Client: My target is Protein SCO1/2 from Paracoccaceae: MGIDLGHGDYVLAGTDGQPFTEDTLRGAPTAVFFGFAHCPEVCPTTLSDIDRWQAELADAGEDPLRTYFVTVDPERDTVEMMADYVGWVPDVVGVSGSRDEIDKAIRAFRVYASKVPLEGGDYTMDHSAFVLLFDDRGNFFEPIRYQEELESAMAKIRQVTAM

My starting design is an 87-residue minibinder: SPTESIVRRARKFINYVRRQLKKGNYSNIKGWIKVTADFIRRIEKKLSKTKDEEERKILIEMLKELFELMKILLEVLRRLRRRERRQ

Here is the predicted structure of the unmutated complex.
């Protein structure tokens, strides 16, 4: 009866042509990050950190970490736009869907997101900046914090993979 | 090869950023500056360990492209800050 992050009835669409549901978290160790394409700094730097993690795994002959980048801003972030946005980092699947289904996922993963108005009628999003790690049974393991040191992040990734 | 892999990923990043700049999308400027700096450091580190002449040429050429992108990004950021000050 622990905390069941990621469990819920959401159905989203991945850039890999597959649905993203609670079942997606099973079958392999998985990283999930909630962000958006108009994010000024946190999201591009998090993608760069993920790229570094994947490079470390590859250099060691280890399997890549299955990784999902879920938008909190589906009104602007279509699946096609997400595919372009994450496309420079290997093994990252972009995820989008309807506002209602994204809200279900935000609740299921216990992350937060809210619109923050900007001048001229534009907006940005305030959101959680953690990368959430799940083991191959779909159980939440630990978060990786924004800009966590590479060695620390890799230790968590290797630990969750060994579970 | 590892040299081809990092150069390919850096190329994809540069191409993505240039497409966004063409569209007038500057929303990620600060993040792009950081990512560009990170690619430069990773490639410089690899260049310091690489003895193969062909691989060195590939890495040096990518560094030139990343430095060019950095100049563009810093100029865009400078222009955005000037507009904010005047607004």
């Amino acid at each position: 009866m622990g905390i069941d992050l990621g469990h819920g009835d959401y159905v989203l669409a991945g850039t890999d042509g597959q649905p993203f549901t609670e079942d997606t978290l099973r079958g392999a160790p998985t990283a999930v990050f909630f962000g958006f394409a108009h994010c000024p700094e946190v999201c591009p730097t998090t993608l760069s950190d993920i790229d570094r993690w994947q490079a470390e795994l590859a250099d060691a002959g280890e399997d890549p970490l299955r990784t999902y980048f879920v938008t909190v801003d589906p009104e602007r972030d279509t699946v096609e736009m997400m595919a372009d946005y994450v496309g420079w980092v290997p093994d990252v699947v972009g995820v989008s869907g309807s506002r209602d289904e994204i809200d279900k996922a935000i609740r299921a993963f216990r992350v937060y997101a809210s619109k923050v108005p900007l001048e001229g009628g534009d907006y940005t999003m305030d959101h959680s900046a953690f990368v959430l790690l799940f083991d191959d049974r779909g159980n939440f393991f630990e978060p990786i914090r924004y800009q966590e040191e590479l060695e620390s992040a890799m230790a968590k990734i290797r630990q969750v993979t060994a579970m | 090869s590892p040299t081809e892999s990092i150069v390919r990923r850096a190329r994809k990043f540069i191409n993505y950023v240039r497409r966004q700049l063409k569209k007038g999308n500057y929303s990620n400027i600060k993040g792009w500056i950081k990512v560009t700096a990170d690619f430069i450091r990773r490639i410089e580190k690899k260049l310091s360990k690489t003895k193969d002449e062909e691989e060195r040429k590939i890495l040096i050429e990518m560094l030139k492209e990343l430095f060019e992108l950095m100049k563009i990004l810093l100029e865009v950021l400078r222009r955005l800050r000037r507009r904010e000050r005047r607004q």

What does the site look like?

Consultant: The target offers a loop running from A37 to E41, a helix carrying P44, S48, D51 and R52, and a patch formed by D84, Y85 and W88. The binder's first helix lies along that patch, its second crosses the target helix, and the connecting loop meets the target loop. All structures and binding effects here are computed predictions, presumably reasonable guesses, and none is a measurement.

Client: The first round puts F13->E into the binder. What happens?

Consultant: It is predicted to impair binding. F13, in the first helix, rests against target W88. Glutamate still reaches that ring, but a charged carboxylate is probably a poorer partner for it than phenylalanine. The starting design remains the incumbent, the best so far, on which the next round builds.

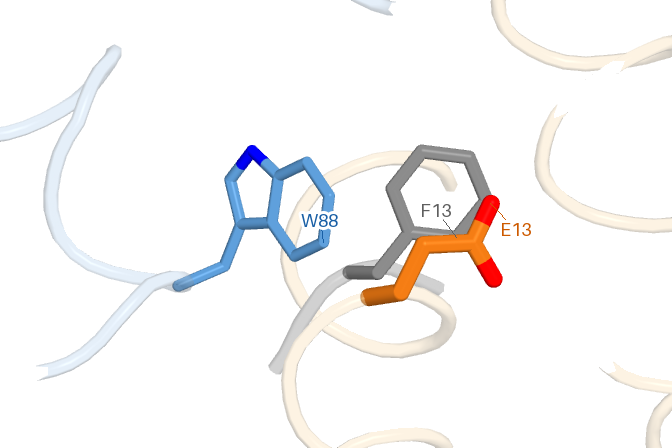
F13->E is shown beside target W88, with the old side chain gray, the new one orange and the target blue. Here and below, any dashes link polar atoms that lie close in one sampled model; the text goes by what most predictions agree on, which may be fewer bonds.

Client: What about R9->E, N28->G and K34->I together?

Consultant: They are predicted to be tolerated, with no real gain, so the incumbent stays. Binder position 9 trades its salt bridge with target D51 for a like-charge encounter. Glycine in the binder loop gives up hydrogen bonds to the backbone of target A37 and C39, and isoleucine in the second helix touches target E41 without the former salt bridge. The contacts don't explain why this costs so little.

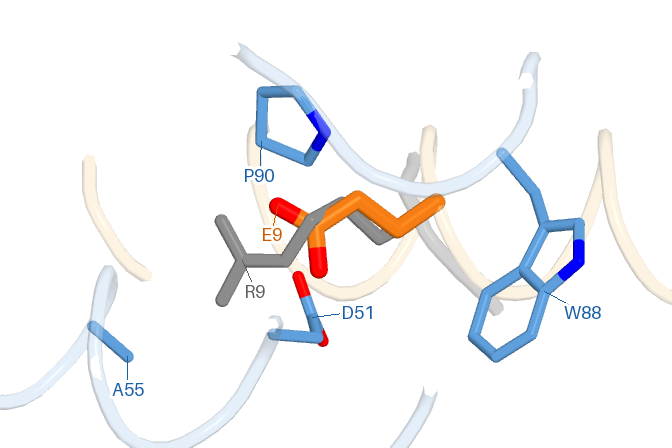
R9->E is shown with target D51, A55, W88 and P90.

Client: And F13->I, N28->D and F39->L?

Consultant: That is a large predicted loss. Binder F13 and F39 both lean on target W88 in the incumbent, while N28 bonds to the target loop. The variant cannot be placed reliably, so its contacts are unknown. Removing both rings from around the tryptophan may contribute, but no substitution is isolated.

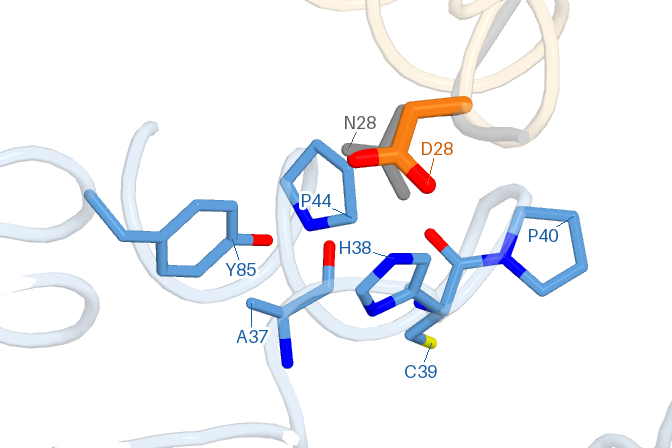
N28->D is shown with target A37 through P40, P44 and Y85.

Client: How do K12->D, F13->D and V35->I fare?

Consultant: Predicted binding is much weaker. All three original side chains touch target W88, and binder V35 also meets target P44 and S48. No trustworthy arrangement emerges for the variant. Two aspartates beside a tryptophan, on an already acidic surface, are a plausible cause, though the larger isoleucine could also matter.

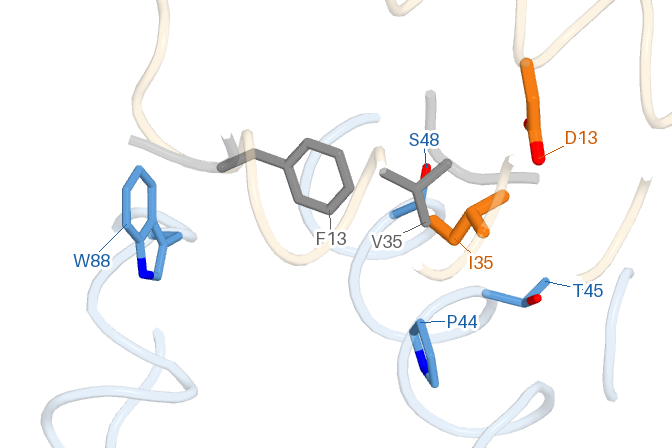
V35->I and F13->D are shown with target P44, T45, S48 and W88.

Client: What does G31->M do alone?

Consultant: It is predicted to be severely damaging. Binder G31, in the second helix, makes a backbone-to-backbone hydrogen bond with target P40, and with methionine the binder has no dependable placement. Such a close approach probably leaves room only for glycine, which has just a hydrogen for a side chain.

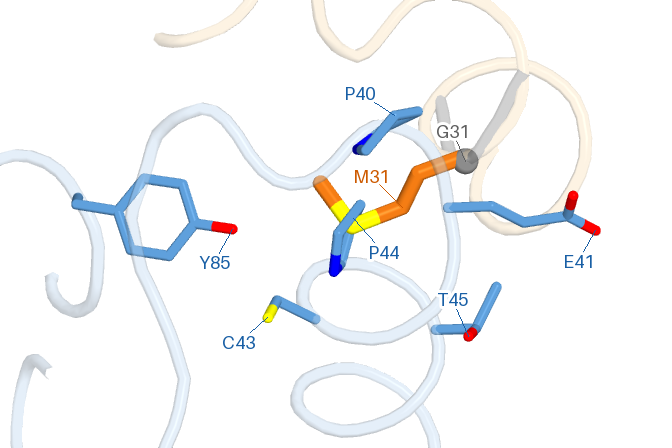
G31->M is laid onto the earlier design's pose, near target P40, E41, P44 and T45.

Client: Next come R9->F, R19->K and R42->K.

Consultant: These are expected to hurt badly. Phenylalanine loses the salt bridge to target D51 and lies against target W88, V89 and P90. The lysines preserve the bridges from binder position 19 to target D84 and from 42 to target D51, although contact between 42 and target R52 goes. Binder R41 also comes close to that positive residue. A poorer charge balance may contribute, but blame can't be assigned.

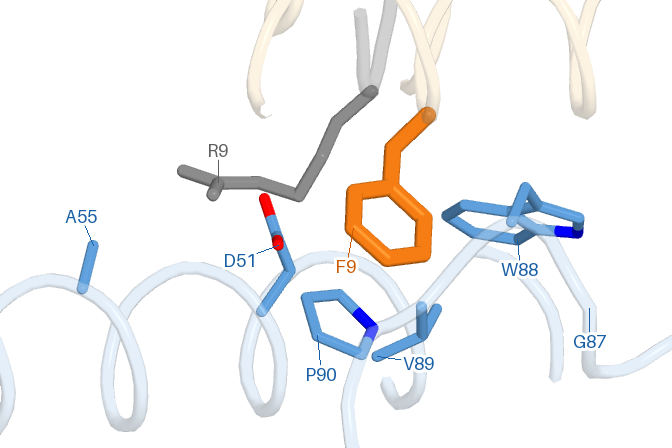
R9->F is shown with target D51, W88, V89 and P90.

Client: What does N28->E do alone?

Consultant: It brings a large predicted gain, and this variant becomes the incumbent. Asparagine bonds to the backbone of target A37 and C39 and touches target P44. Glutamate gives up the A37 bond but keeps the other interactions, settles against target H38, C39, P40 and Y85, and hydrogen-bonds to that tyrosine. Its extra length probably lets it fill the space and link the target loop to Y85.

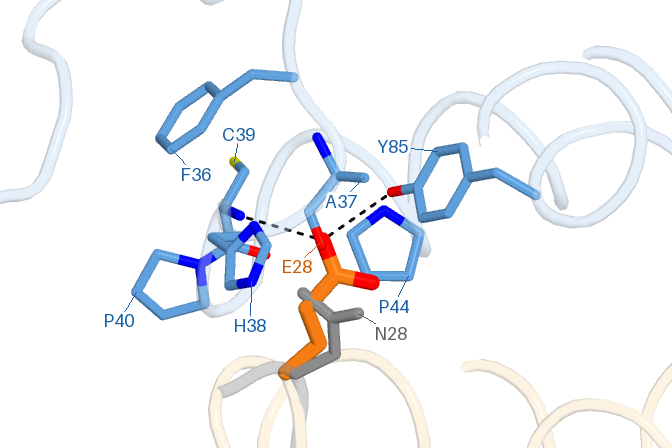
N28->E is shown with target F36 through P40, P44 and Y85.

Client: On that background, what about S5->N, Q20->K and E68->K?

Consultant: Predicted binding is far weaker. In the first helix, two previously little-engaged positions gain partners: N5 hydrogen-bonds to target D59, and K20 pairs with target D84. Position 68, in the third helix, stays out of contact. However, binder S27 and E28 lose target H38, and E28 loses its bond to the target C39 backbone. That loosening may outweigh the additions.

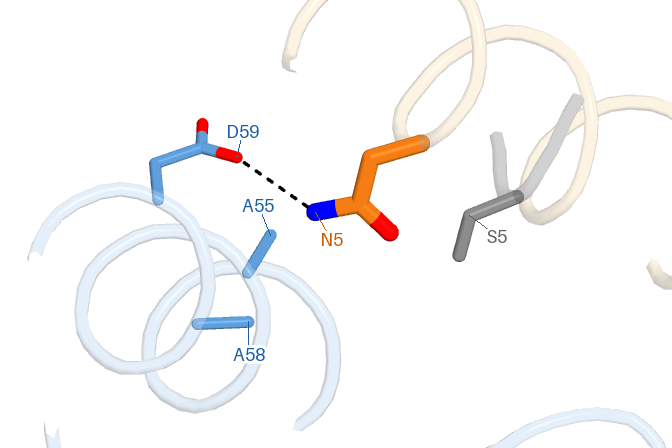
S5->N is shown with target A55, A58 and D59.

Client: And P2->K, F13->L and K30->Y?

Consultant: The set is predicted to impair binding sharply. Binder positions 2 and 30 previously only graze the target; now lysine bridges to target D59 and tyrosine rests on target E41. Leucine still meets target W88, while binder E28 shifts its packing from target P40 to A37. That shift or the missing phenylalanine ring could be responsible.

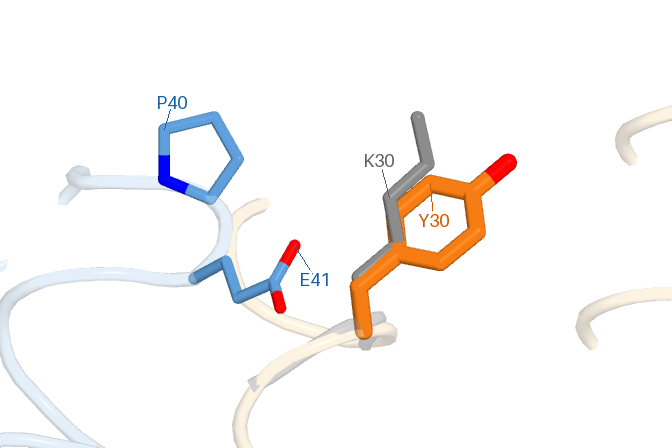
K30->Y is shown with target P40 and E41.

Client: What comes of R9->I, K30->M and G31->V?

Consultant: A large predicted loss. In the incumbent these positions bridge to target D51, brush target E41 and bond to target P40, respectively; the variant has no credible docked position. Crowding by valine would fit the result for G31->M, though the other substitutions may contribute.

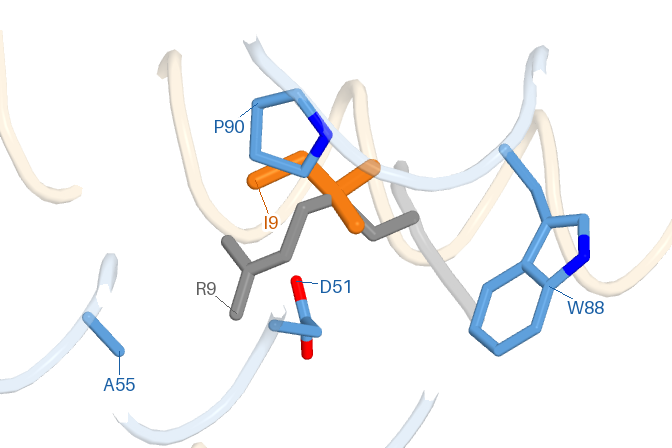
R9->I is shown with target D51, A55, W88 and P90.

Client: How about K30->S by itself?

Consultant: It is predicted to be tolerated, with binding about level, and is not carried forward. Both lysine and serine merely skim target P40 and E41, suggesting that the long side chain adds little. A hydrogen bond appears between binder D38 and target S48 without evident benefit.

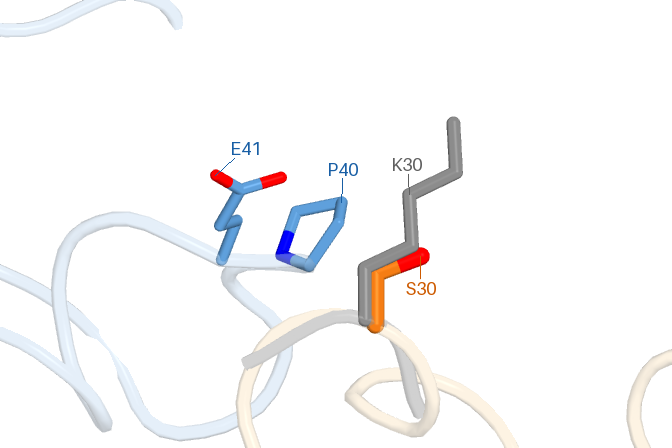
K30->S is shown with target P40 and E41.

Client: And S5->N by itself?

Consultant: It is expected to hurt. Neither residue holds a lasting contact with the target here, so the contacts don't explain it. Asparagine suits helices rather poorly, which is one possible reason.

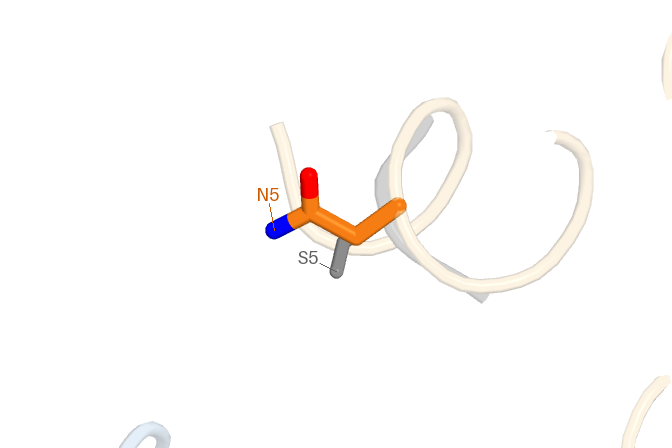
S5->N is shown with no target residue close enough to draw.

Client: What happens with S27->L, K34->M and D38->E?

Consultant: Together they are predicted to be very damaging. Leucine keeps the loop's contact with target H38, and glutamate keeps the second helix's salt bridge to target R52. Methionine touches target E41 and T45 but cannot form lysine's bridge to E41. That bridge also vanishes in the tolerated round containing K34->I, so the cause remains unclear.

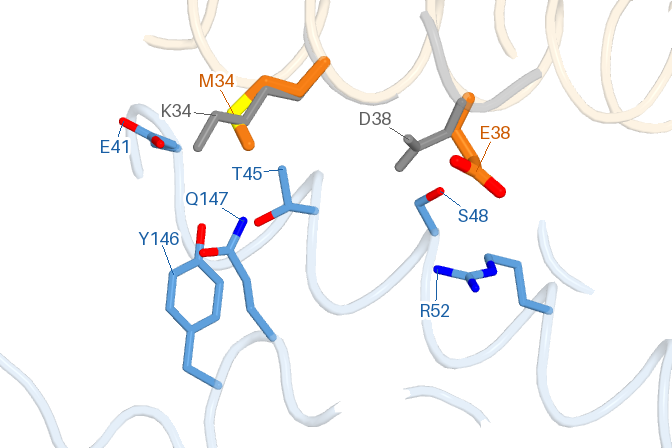
K34->M and D38->E are shown with target E41, T45, S48 and R52.

Client: What about R11->Q, K45->D and E65->K?

Consultant: They are predicted to improve binding, and all three join E28 in the new incumbent. They sit in the binder's first, second and third helices, respectively, with no persistent target contact before or after. Overall charge or helix stability might be involved, but the contacts offer no explanation and no single substitution can take the credit.

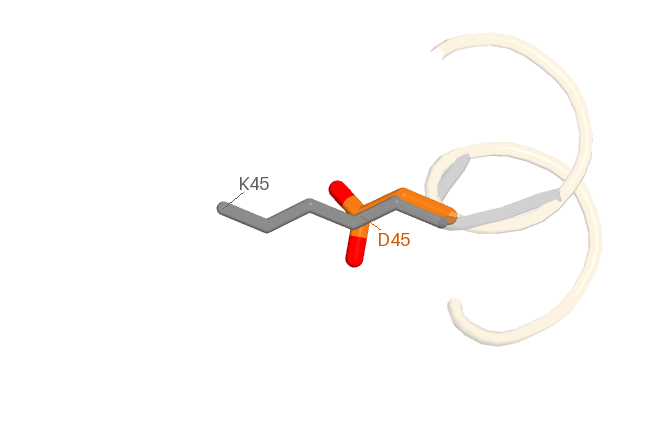
K45->D is shown with no target residue close enough to draw.

Client: How do K12->V, R19->A and G31->K compare with that?

Consultant: Predicted binding is much weaker. The original residues touch target W88, bridge to target D84 and bond to target P40, respectively, and the variant's position is too uncertain to describe. Once again, a side chain at binder position 31 is a likely obstacle, though it isn't isolated here.

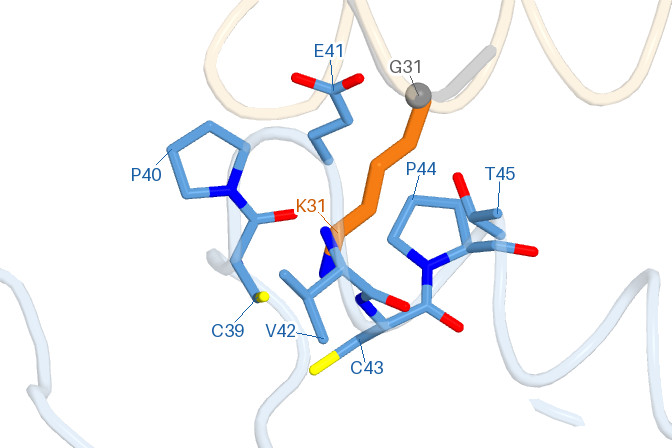
G31->K is laid onto the earlier design's pose, beside target C39 through T45.

Client: And R79->E?

Consultant: Predicted binding is essentially unchanged, and the incumbent stays. This third-helix position engages the target with neither residue, which probably explains why reversing its charge matters little.

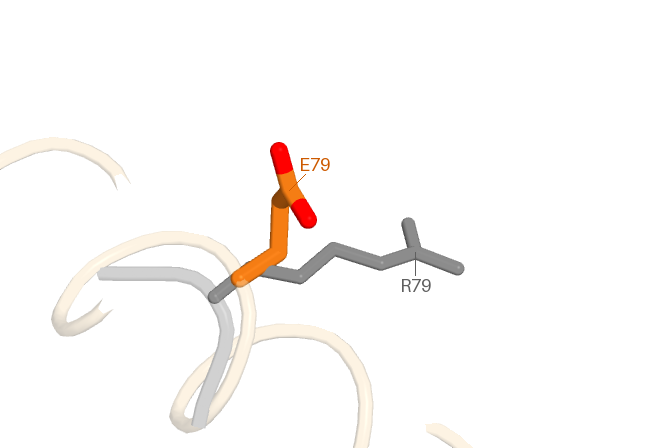
R79->E is shown with no target residue close enough to draw.

Client: What do R9->A, R19->H and S27->E do?

Consultant: They give a large predicted loss. Alanine and histidine drop the first helix's salt bridges to target D51 and D84. Binder E27 still touches target H38, but neighbouring E28 no longer does. Since the round containing R9->E tolerates losing the D51 bridge, the likelier causes are the additional loss at D84 or the disturbed loop.

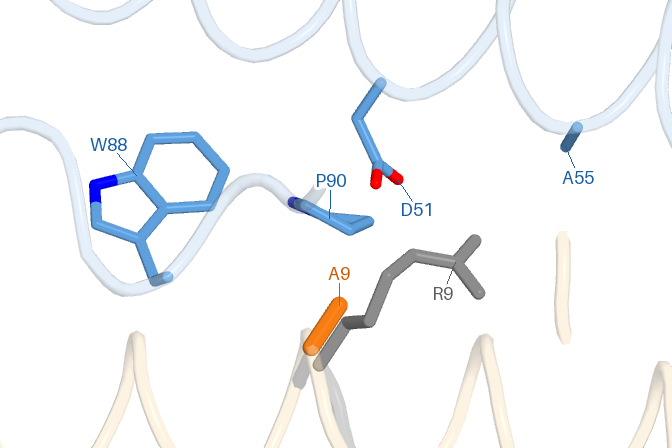
R9->A is shown with target D51, A55, W88 and P90.

Client: Which design comes out best overall?

Consultant: The one carrying N28->E, R11->Q, K45->D and E65->K, whose predicted binding is much stronger than the start's, with a confidently modelled interface. Its sequence is: SPTESIVRRAQKFINYVRRQLKKGNYSEIKGWIKVTADFIRRIEDKLSKTKDEEERKILIEMLKKLFELMKILLEVLRRLRRRERRQ

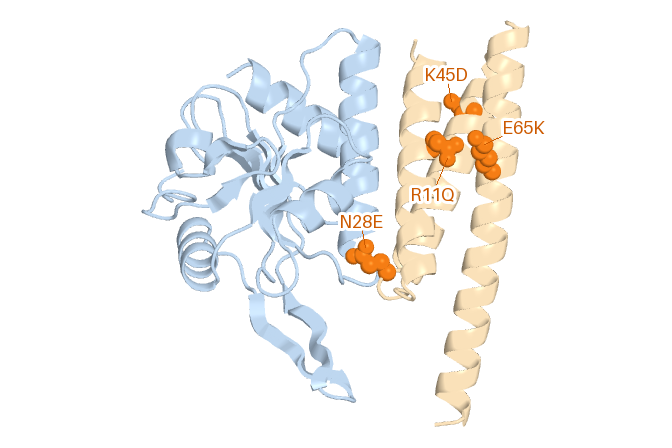
The final complex is shown with the target pale blue, the binder pale orange and the side chains that differ from the start as orange spheres.

Client: So what does this target want from a binder?

Consultant: The predictions most clearly favor glutamate at binder position 28, reaching the target's C39 backbone and Y85, and glycine at 31, allowing a close approach to target P40. Against target W88 they favor phenylalanine at 13. Binder K12, V35 and F39 surround the same ring, though they are only ever changed in groups.

The favored design also pairs binder R9 and R42 with target D51, R19 with target D84, K34 with target E41, and D38 with target R52. The individual worth of these bridges is uncertain, and those from 9 and 34 can be lost in one combination without predicted harm. Serine at binder position 30 and glutamate at 79 appear tolerated, while Q11, D45 and K65 are favored as a set.

The predictions argue against bulk at binder position 31, an acid at 13 and asparagine at 5. They also suggest avoiding combinations that disturb the loop contacts of binder E28, even when these add a salt bridge elsewhere.